# Fitting a helical minibinder to a PhoU domain

A lone histidine sits among the leucines and isoleucines of the helical face explored here, with charged side chains close by. It belongs to a PhoU domain-containing protein from the PVC group, the target of a 63-residue minibinder with three helices.

Target sequence, possibly one domain of the protein: MVSGQVPHEVTTKAHMQMRIADEYESLSDYIANVLKGIKKLKENKMKIEGPAQDKLLALHDRVSSYISKVDESMRAENPDHLVWAITEGAAIGQLMKDSRREHLERLQKEEVSPLFSLAYTDMLNFYRRMKDHALNIAEVVAGEK

Starting binder: MSEEERFDRLYRAVLRLVVELLEQVGNPELAARLFDIVFEKLDLDEEEFYAEFRRAVEEARRR

Backbone model:
Amino acid sequence: MVSGQVPHEVTTKAHMQMRIADEYESLSDYIANVLKGIKKLKENKMKIEGPAQDKLLALHDRVSSYISKVDESMRAENPDHLVWAITEGAAIGQLMKDSRREHLERLQKEEVSPLFSLAYTDMLNFYRRMKDHALNIAEVVAGEK
Amino acid sequence: MSEEERFDRLYRAVLRLVVELLEQVGNPELAARLFDIVFEKLDLDEEEFYAEFRRAVEEARRR
């Protein structure tokens, strides 16, 4: 009986589309968290400047480009993009870890507001979470999740 | 000093990402939901948010 093939394929595609939508919603939630963190620092008369700004902008640019390229691979249905997505995703993870390590080293050398340190560390993690969700999308499209 | 010079570079970059994301998803209902997630969480002055959002849309369309 072949009826199971047609319902299965339709159910699988619907599941993939629902999963991708969930990932975009999670992604947007973390983007909003970054904006909220910046707003909170501004309300407390703090600025993101110097090395912290450089690190956050570098992380932002890399994650933003990553999200864009995952979207492109999804539209092109290019199977080679999963290997790239895993590799670039790991590089972004390492950039976040390096940035966090440098921040902790800075805390040993100079006084930093606890509010700023929490917000900075949270934003680093939010960017990592954005990358994780974009990787999930790439994996769903490739059939690995 | 202009009003625009008071905005954080990161804040503007993140708003640009929001615009690009909304354009990527294609599905209008999903895009509206993503926009609502961002707007609701920020509790921003509406005029300031829309001014930066409109600027980000202009930049995205030039690419």

The structures and binding effects below are a prediction model's plausible guesses, and none has been measured. Each design adds mutations to the template, the best binder so far, and is judged against it.

## The charged edge of helix 2

R33K, in the binder's second helix, leaves the ranking about the same. Lysine makes the same salt bridge to the target's Glu25 as arginine, so either positive group seems to serve. The template stays.

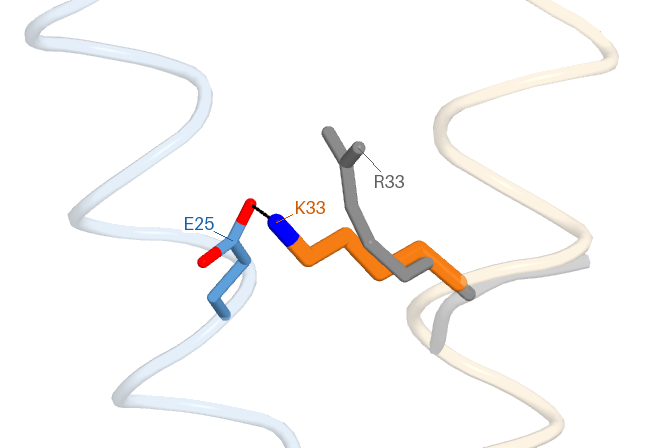
R33K beside the target's Glu25, with the old side chain in gray, the new one in orange and target residues in blue. In every panel, a dashed line is a polar contact in that particular model; some don't hold up in repeat predictions, and the text doesn't count them.

K41F, further along that helix, is predicted to weaken binding greatly. Lys41 forms a salt bridge with the target's Asp29, hydrogen-bonds to Asn33 and touches Ala32. Phenylalanine can make neither polar bond, which may be why this design has no reliable placement.

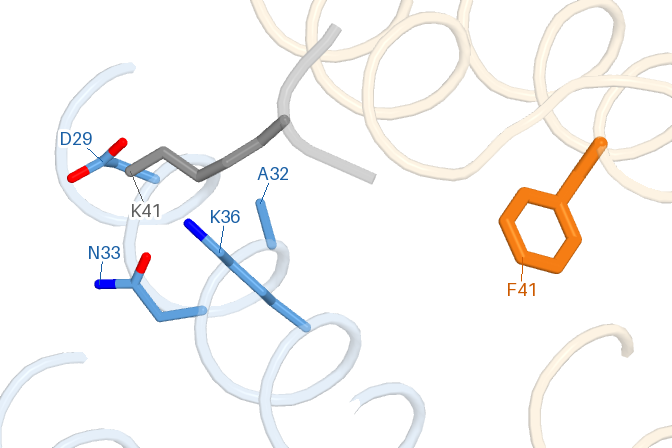
K41F laid onto the template's pose, near the target's Asp29, Ala32, Asn33 and Lys36.

## The middle of the interface

D8V/L10I/L15E, all in helix 1, ranks far worse and cannot be docked with confidence. In the template, Asp8 only grazes the target's Lys42, Leu10 meets its Ile38, Leu56 and Leu57, and Leu15 covers its Leu35. A charge against Leu35 is a plausible problem, but the three mutations cannot be separated.

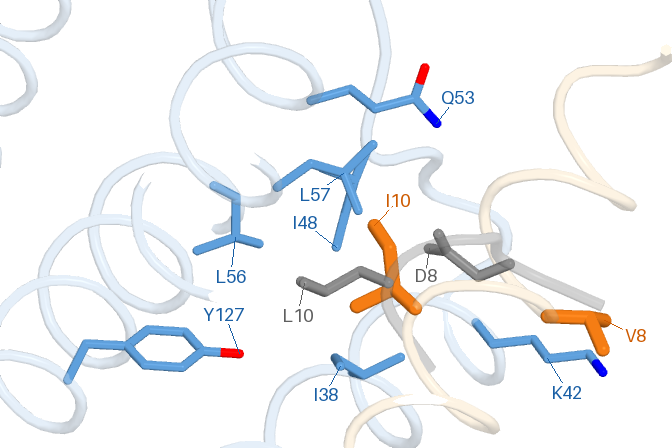
L10I and D8V, with target residues including Ile38, Lys42, Leu56 and Leu57.

With L17S, also in helix 1, predicted affinity is much lower. Leu17 lies against the target's Ile31, His60 and Ser64. Small, polar serine probably leaves that space unfilled, and the binding position becomes uncertain.

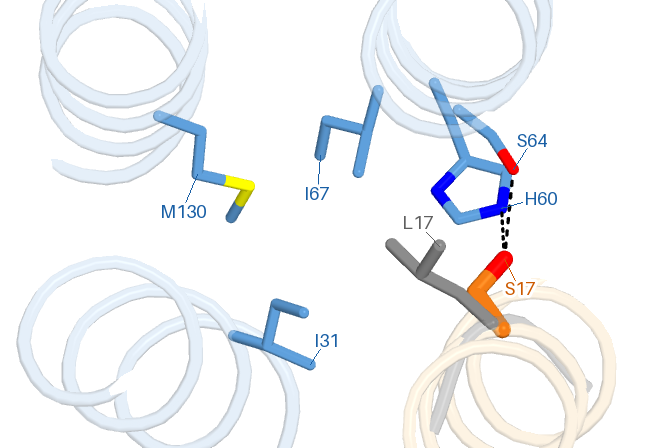
L17S among the target's Ile31, His60 and Ser64.

The calculation strongly disfavors A13F/V14E/L44N and finds no convincing pose for it. The template's Ala13 and Val14 both meet the target's His60, Val14 also touches Leu35, and the loop residue Leu44 rests against Lys39. Burying a glutamate could be costly, though the bulky ring or the altered loop may contribute too.

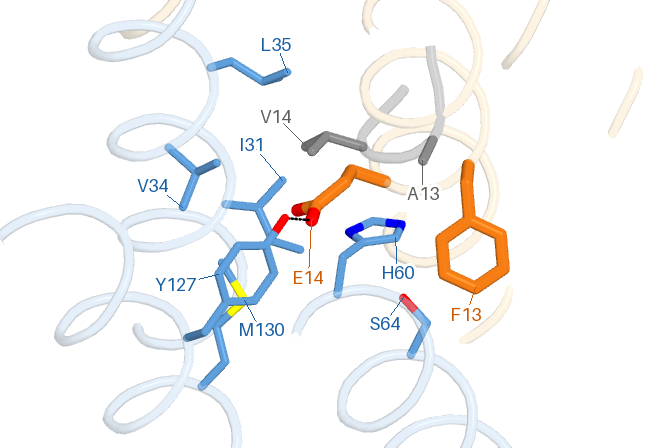
V14E and A13F near the target's Val34, Leu35 and His60.

R6V/K41F/L44D, spanning helix 1, helix 2 and the following loop, ranks much worse. Val6 picks up the target's Gln53, but Asp44 lets go of Lys39, and Phe41 leans on Lys36 in place of the bonds to Asp29 and Asn33. K41F is already very costly alone, and its companions do not rescue it.

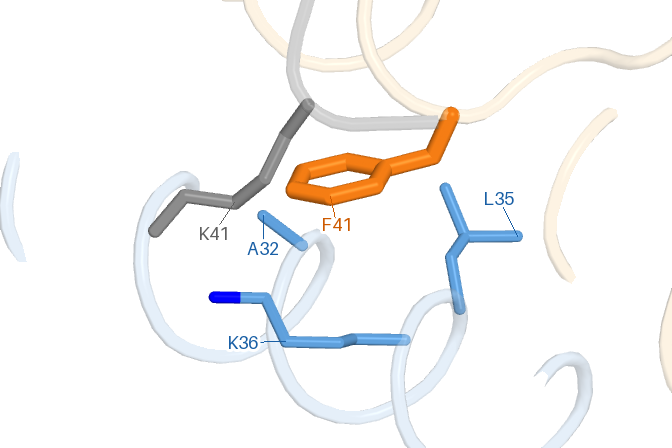
K41F near the target's Ala32, Leu35 and Lys36, with the old binder laid onto the new pose.

A13R, in helix 1, is predicted to strengthen binding. Alanine touches only the target's His60, also hydrogen-bonding to it through the backbone. Arginine lies along both Leu57 and His60 and ends in a salt bridge with Asp61. A long, greasy stem with a charged tip seems well suited to a spot where a hydrophobic patch borders an acid. This design becomes the template.

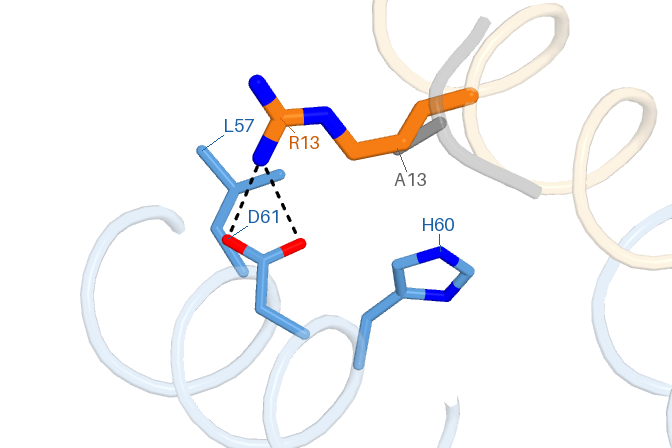
A13R with the target's Leu57, His60 and Asp61.

L34M, in helix 2, makes no real difference to the predicted affinity. Methionine keeps leucine's contacts with the target's Tyr24 and Ser28 and gives up Glu25, which the binder's Leu30 now touches. The template is unchanged.

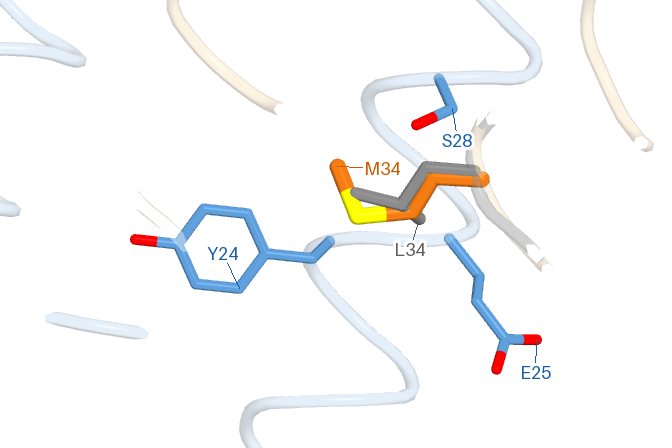
L34M beside the target's Tyr24, Glu25 and Ser28.

## Along helix 1 and its neighbors

F7Y/D8R/L15S makes the modelled interaction much weaker. Tyr7 keeps most of phenylalanine's contacts and hydrogen-bonds to the backbone of the target's Met46. However, Arg8 loses aspartate's salt bridge to Lys42, now facing a like charge, and Ser15 hardly reaches Leu35. Either loss could outweigh the new bond.

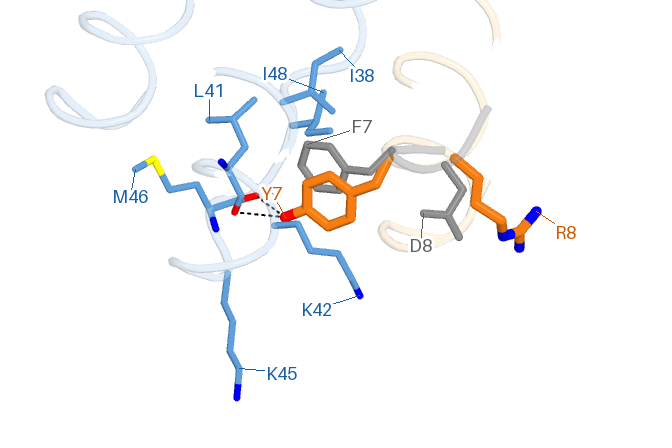
F7Y and D8R near the target's Leu41, Lys42, Met46 and Ile48.

F7H ranks worse. Phe7 nestles among the target's Leu41, Lys42, Met46 and Ile48, where a helix gives way to a loop. Histidine holds no lasting contact there, and the binder's Glu3 loses its grip on that loop. The pocket appears to prefer a larger, less polar ring.

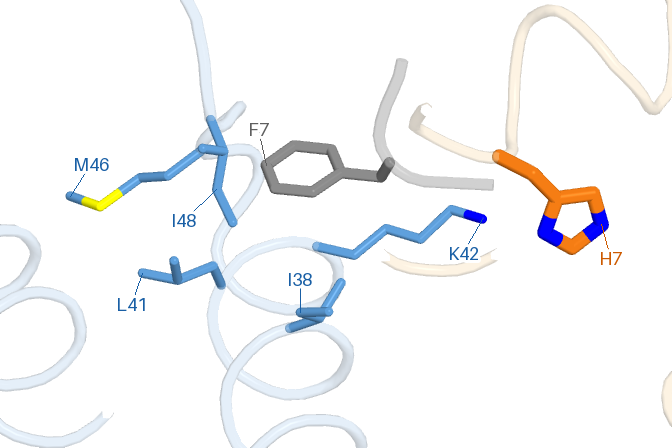
F7H at the target's Leu41, Lys42, Met46 and Ile48.

L15M/L21V/L34M, across helices 1 and 2, is favored by the calculation and becomes the template. Met15 still covers the target's Leu35, Val21 keeps Tyr24 and Leu27 but releases Ile31, and Met34 has the same partners as leucine. Elsewhere, the binder's Glu52 gains a salt bridge to the target's Lys39. L34M is neutral alone, hinting at the other mutations or the combination, but the contacts offer no clear cause.

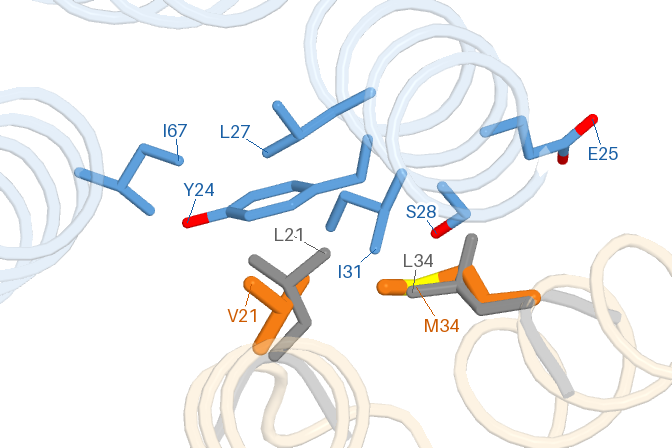
L21V and L34M near the target's Tyr24, Glu25, Leu27, Ser28 and Ile31.

For L10I/L42V/Y50E, a mutation in each helix, predicted affinity is far lower. Ile10 actually reaches further than leucine, adding the target's Ile48, Gln53 and Leu57 to Ile38. Val42 trades Lys36 for Ala32, and the binder's Glu4 parts from the target's Lys42. Position 50 has no stable target contact either way, so any effect there may come through the binder's own fold.

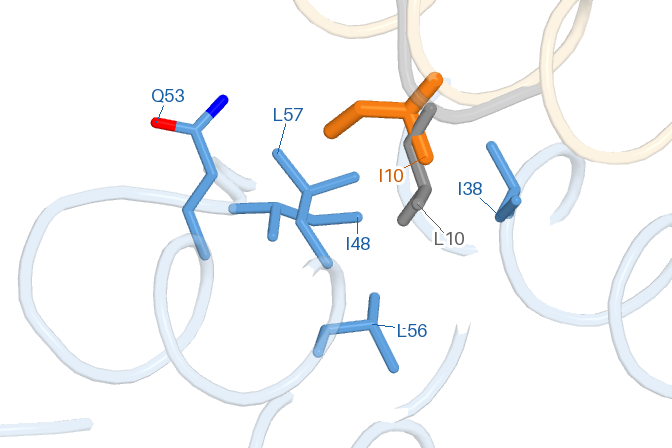
L10I among the target's Ile38, Ile48, Gln53, Leu56 and Leu57.

The modelled interaction gets weaker with Y11M in helix 1. Methionine touches the same target residues as tyrosine, Leu35, Ile38 and Lys39, so local contacts do not explain the drop. The binder's Glu4 and Glu52 do lose their salt bridges, and perhaps the rigid ring holds this region steadier.

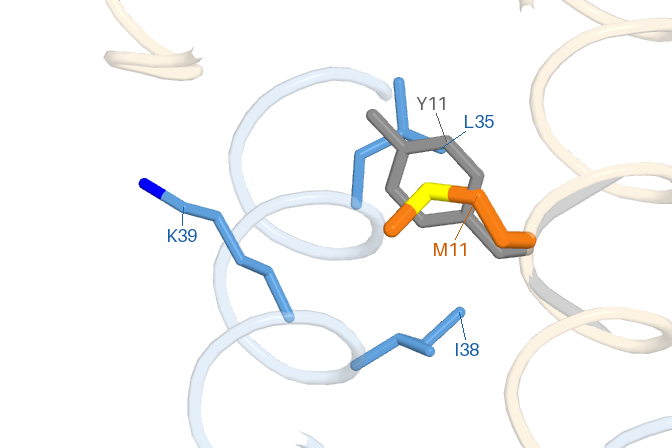
Y11M against the target's Leu35, Ile38 and Lys39.

R6N, near the start of helix 1, ranks level with the template, which stays. Arginine touches the target's Ile48 and hydrogen-bonds to Gln53, while asparagine merely brushes Gln53. Those contacts seem dispensable, as does the salt bridge from the binder's Glu52, which also disappears.

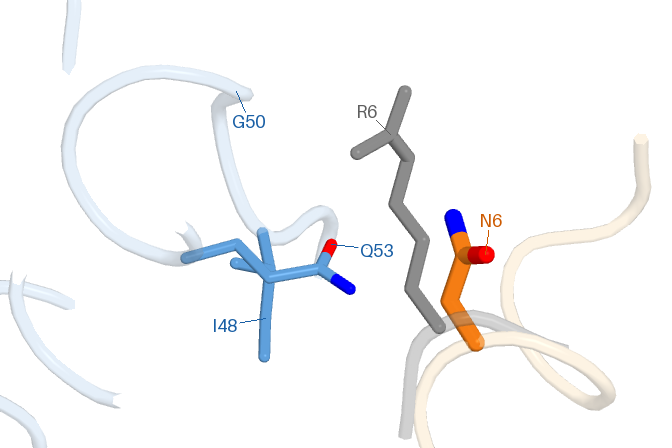
R6N near the target's Ile48 and Gln53.

## The flanks of the site

L42V, at the end of helix 2, is predicted to weaken binding. Leucine spans the target's Leu35 and Lys36, whereas the shorter valine reaches only Leu35. Valine's branching next to the backbone also suits a helix less well, which may add to the cost.

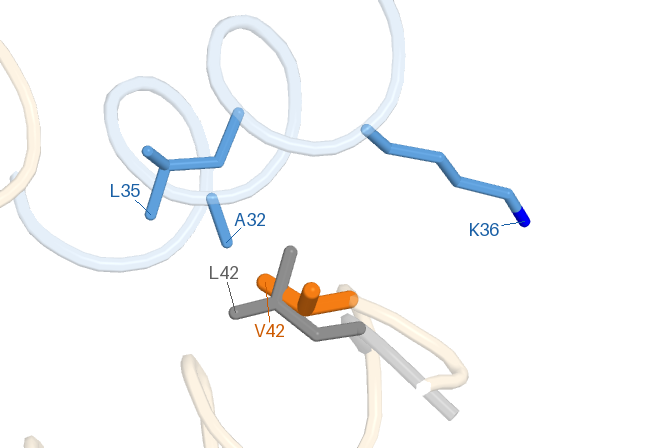
L42V beside the target's Ala32, Leu35 and Lys36.

F7H/L42V/D43G also ranks worse. His7 retains only the target's Lys42 from phenylalanine's pocket, and Val42 again misses Lys36. Loop position 43 has no lasting target contact before or after. The result fits the separate losses seen with F7H and L42V, leaving glycine's role unknown.

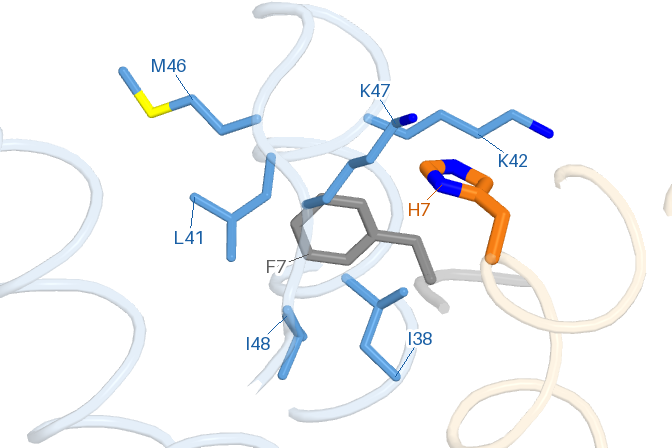
F7H with the target's Ile38, Leu41, Lys42, Met46 and Ile48.

R13Y/V21F/L30M, in helices 1 and 2, is heavily disfavored and yields no trustworthy pose. Tyrosine cannot replace Arg13's salt bridge to the target's Asp61. Phenylalanine may crowd Tyr24 and Leu27, which Val21 touches, while Met30 alters the side chain lying over Ala21, Tyr24 and Glu25. No single mutation can be blamed.

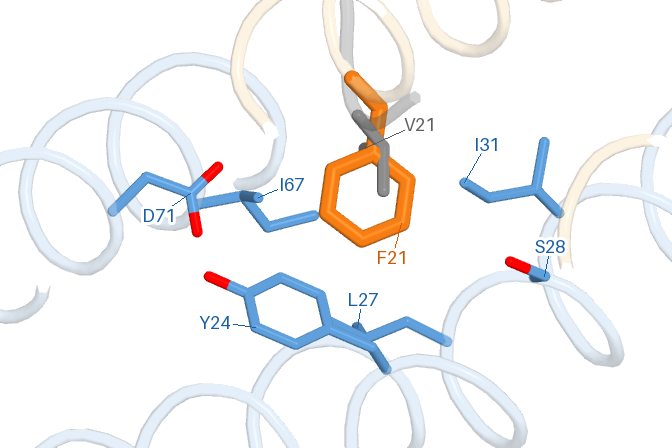
V21F near the target's Tyr24, Leu27 and Ile31.

Q24N/R33N/L42I, again in helices 1 and 2, lowers the predicted affinity. Asn24 adds a hydrogen bond to the target's Asp71, but Asn33 swaps the Glu25 salt bridge for a hydrogen bond. Ile42, like valine, misses Lys36. Either loss might account for the result.

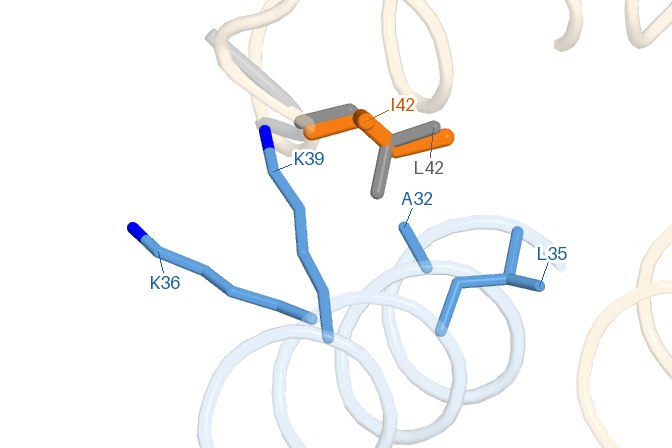
L42I near the target's Leu35 and Lys36.

## What this target wants

The best design carries A13R/L15M/L21V/L34M. It ranks far better than the starting binder, and its interface is predicted with confidence.

Its sequence: MSEEERFDRLYRRVMRLVVEVLEQVGNPELAARMFDIVFEKLDLDEEEFYAEFRRAVEEARRR

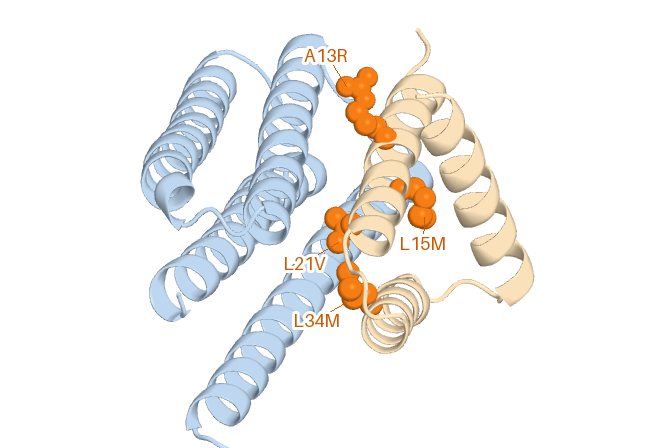
The whole complex, with the target in pale blue, the binder in pale orange and the mutated side chains as orange spheres.

The predictions favor a hydrophobic stripe along binder helix 1: phenylalanine at 7 in the pocket by the target's Met46 and Ile48, tyrosine at 11 over Leu35 and Ile38, and leucine at 17 between Ile31 and His60. Binder positions 10, 14, 15 and 21 complete the stripe with aliphatic side chains or methionine, though they are tested only in combinations. In helix 2, position 34 accepts leucine or methionine, while 42 does best with leucine, which reaches the target's Lys36.

Around that core, the calculation favors positive side chains facing the target's acids: Arg13 for Asp61, Lys41 for Asp29, and arginine or lysine at 33 for Glu25. It disfavors phenylalanine at binder position 41, histidine at 7, methionine at 11, serine at 17 and valine at 42. Designs that put a polar or charged residue at 14 or 15, against the target's Leu35, all rank far worse, so those positions are probably best kept hydrophobic.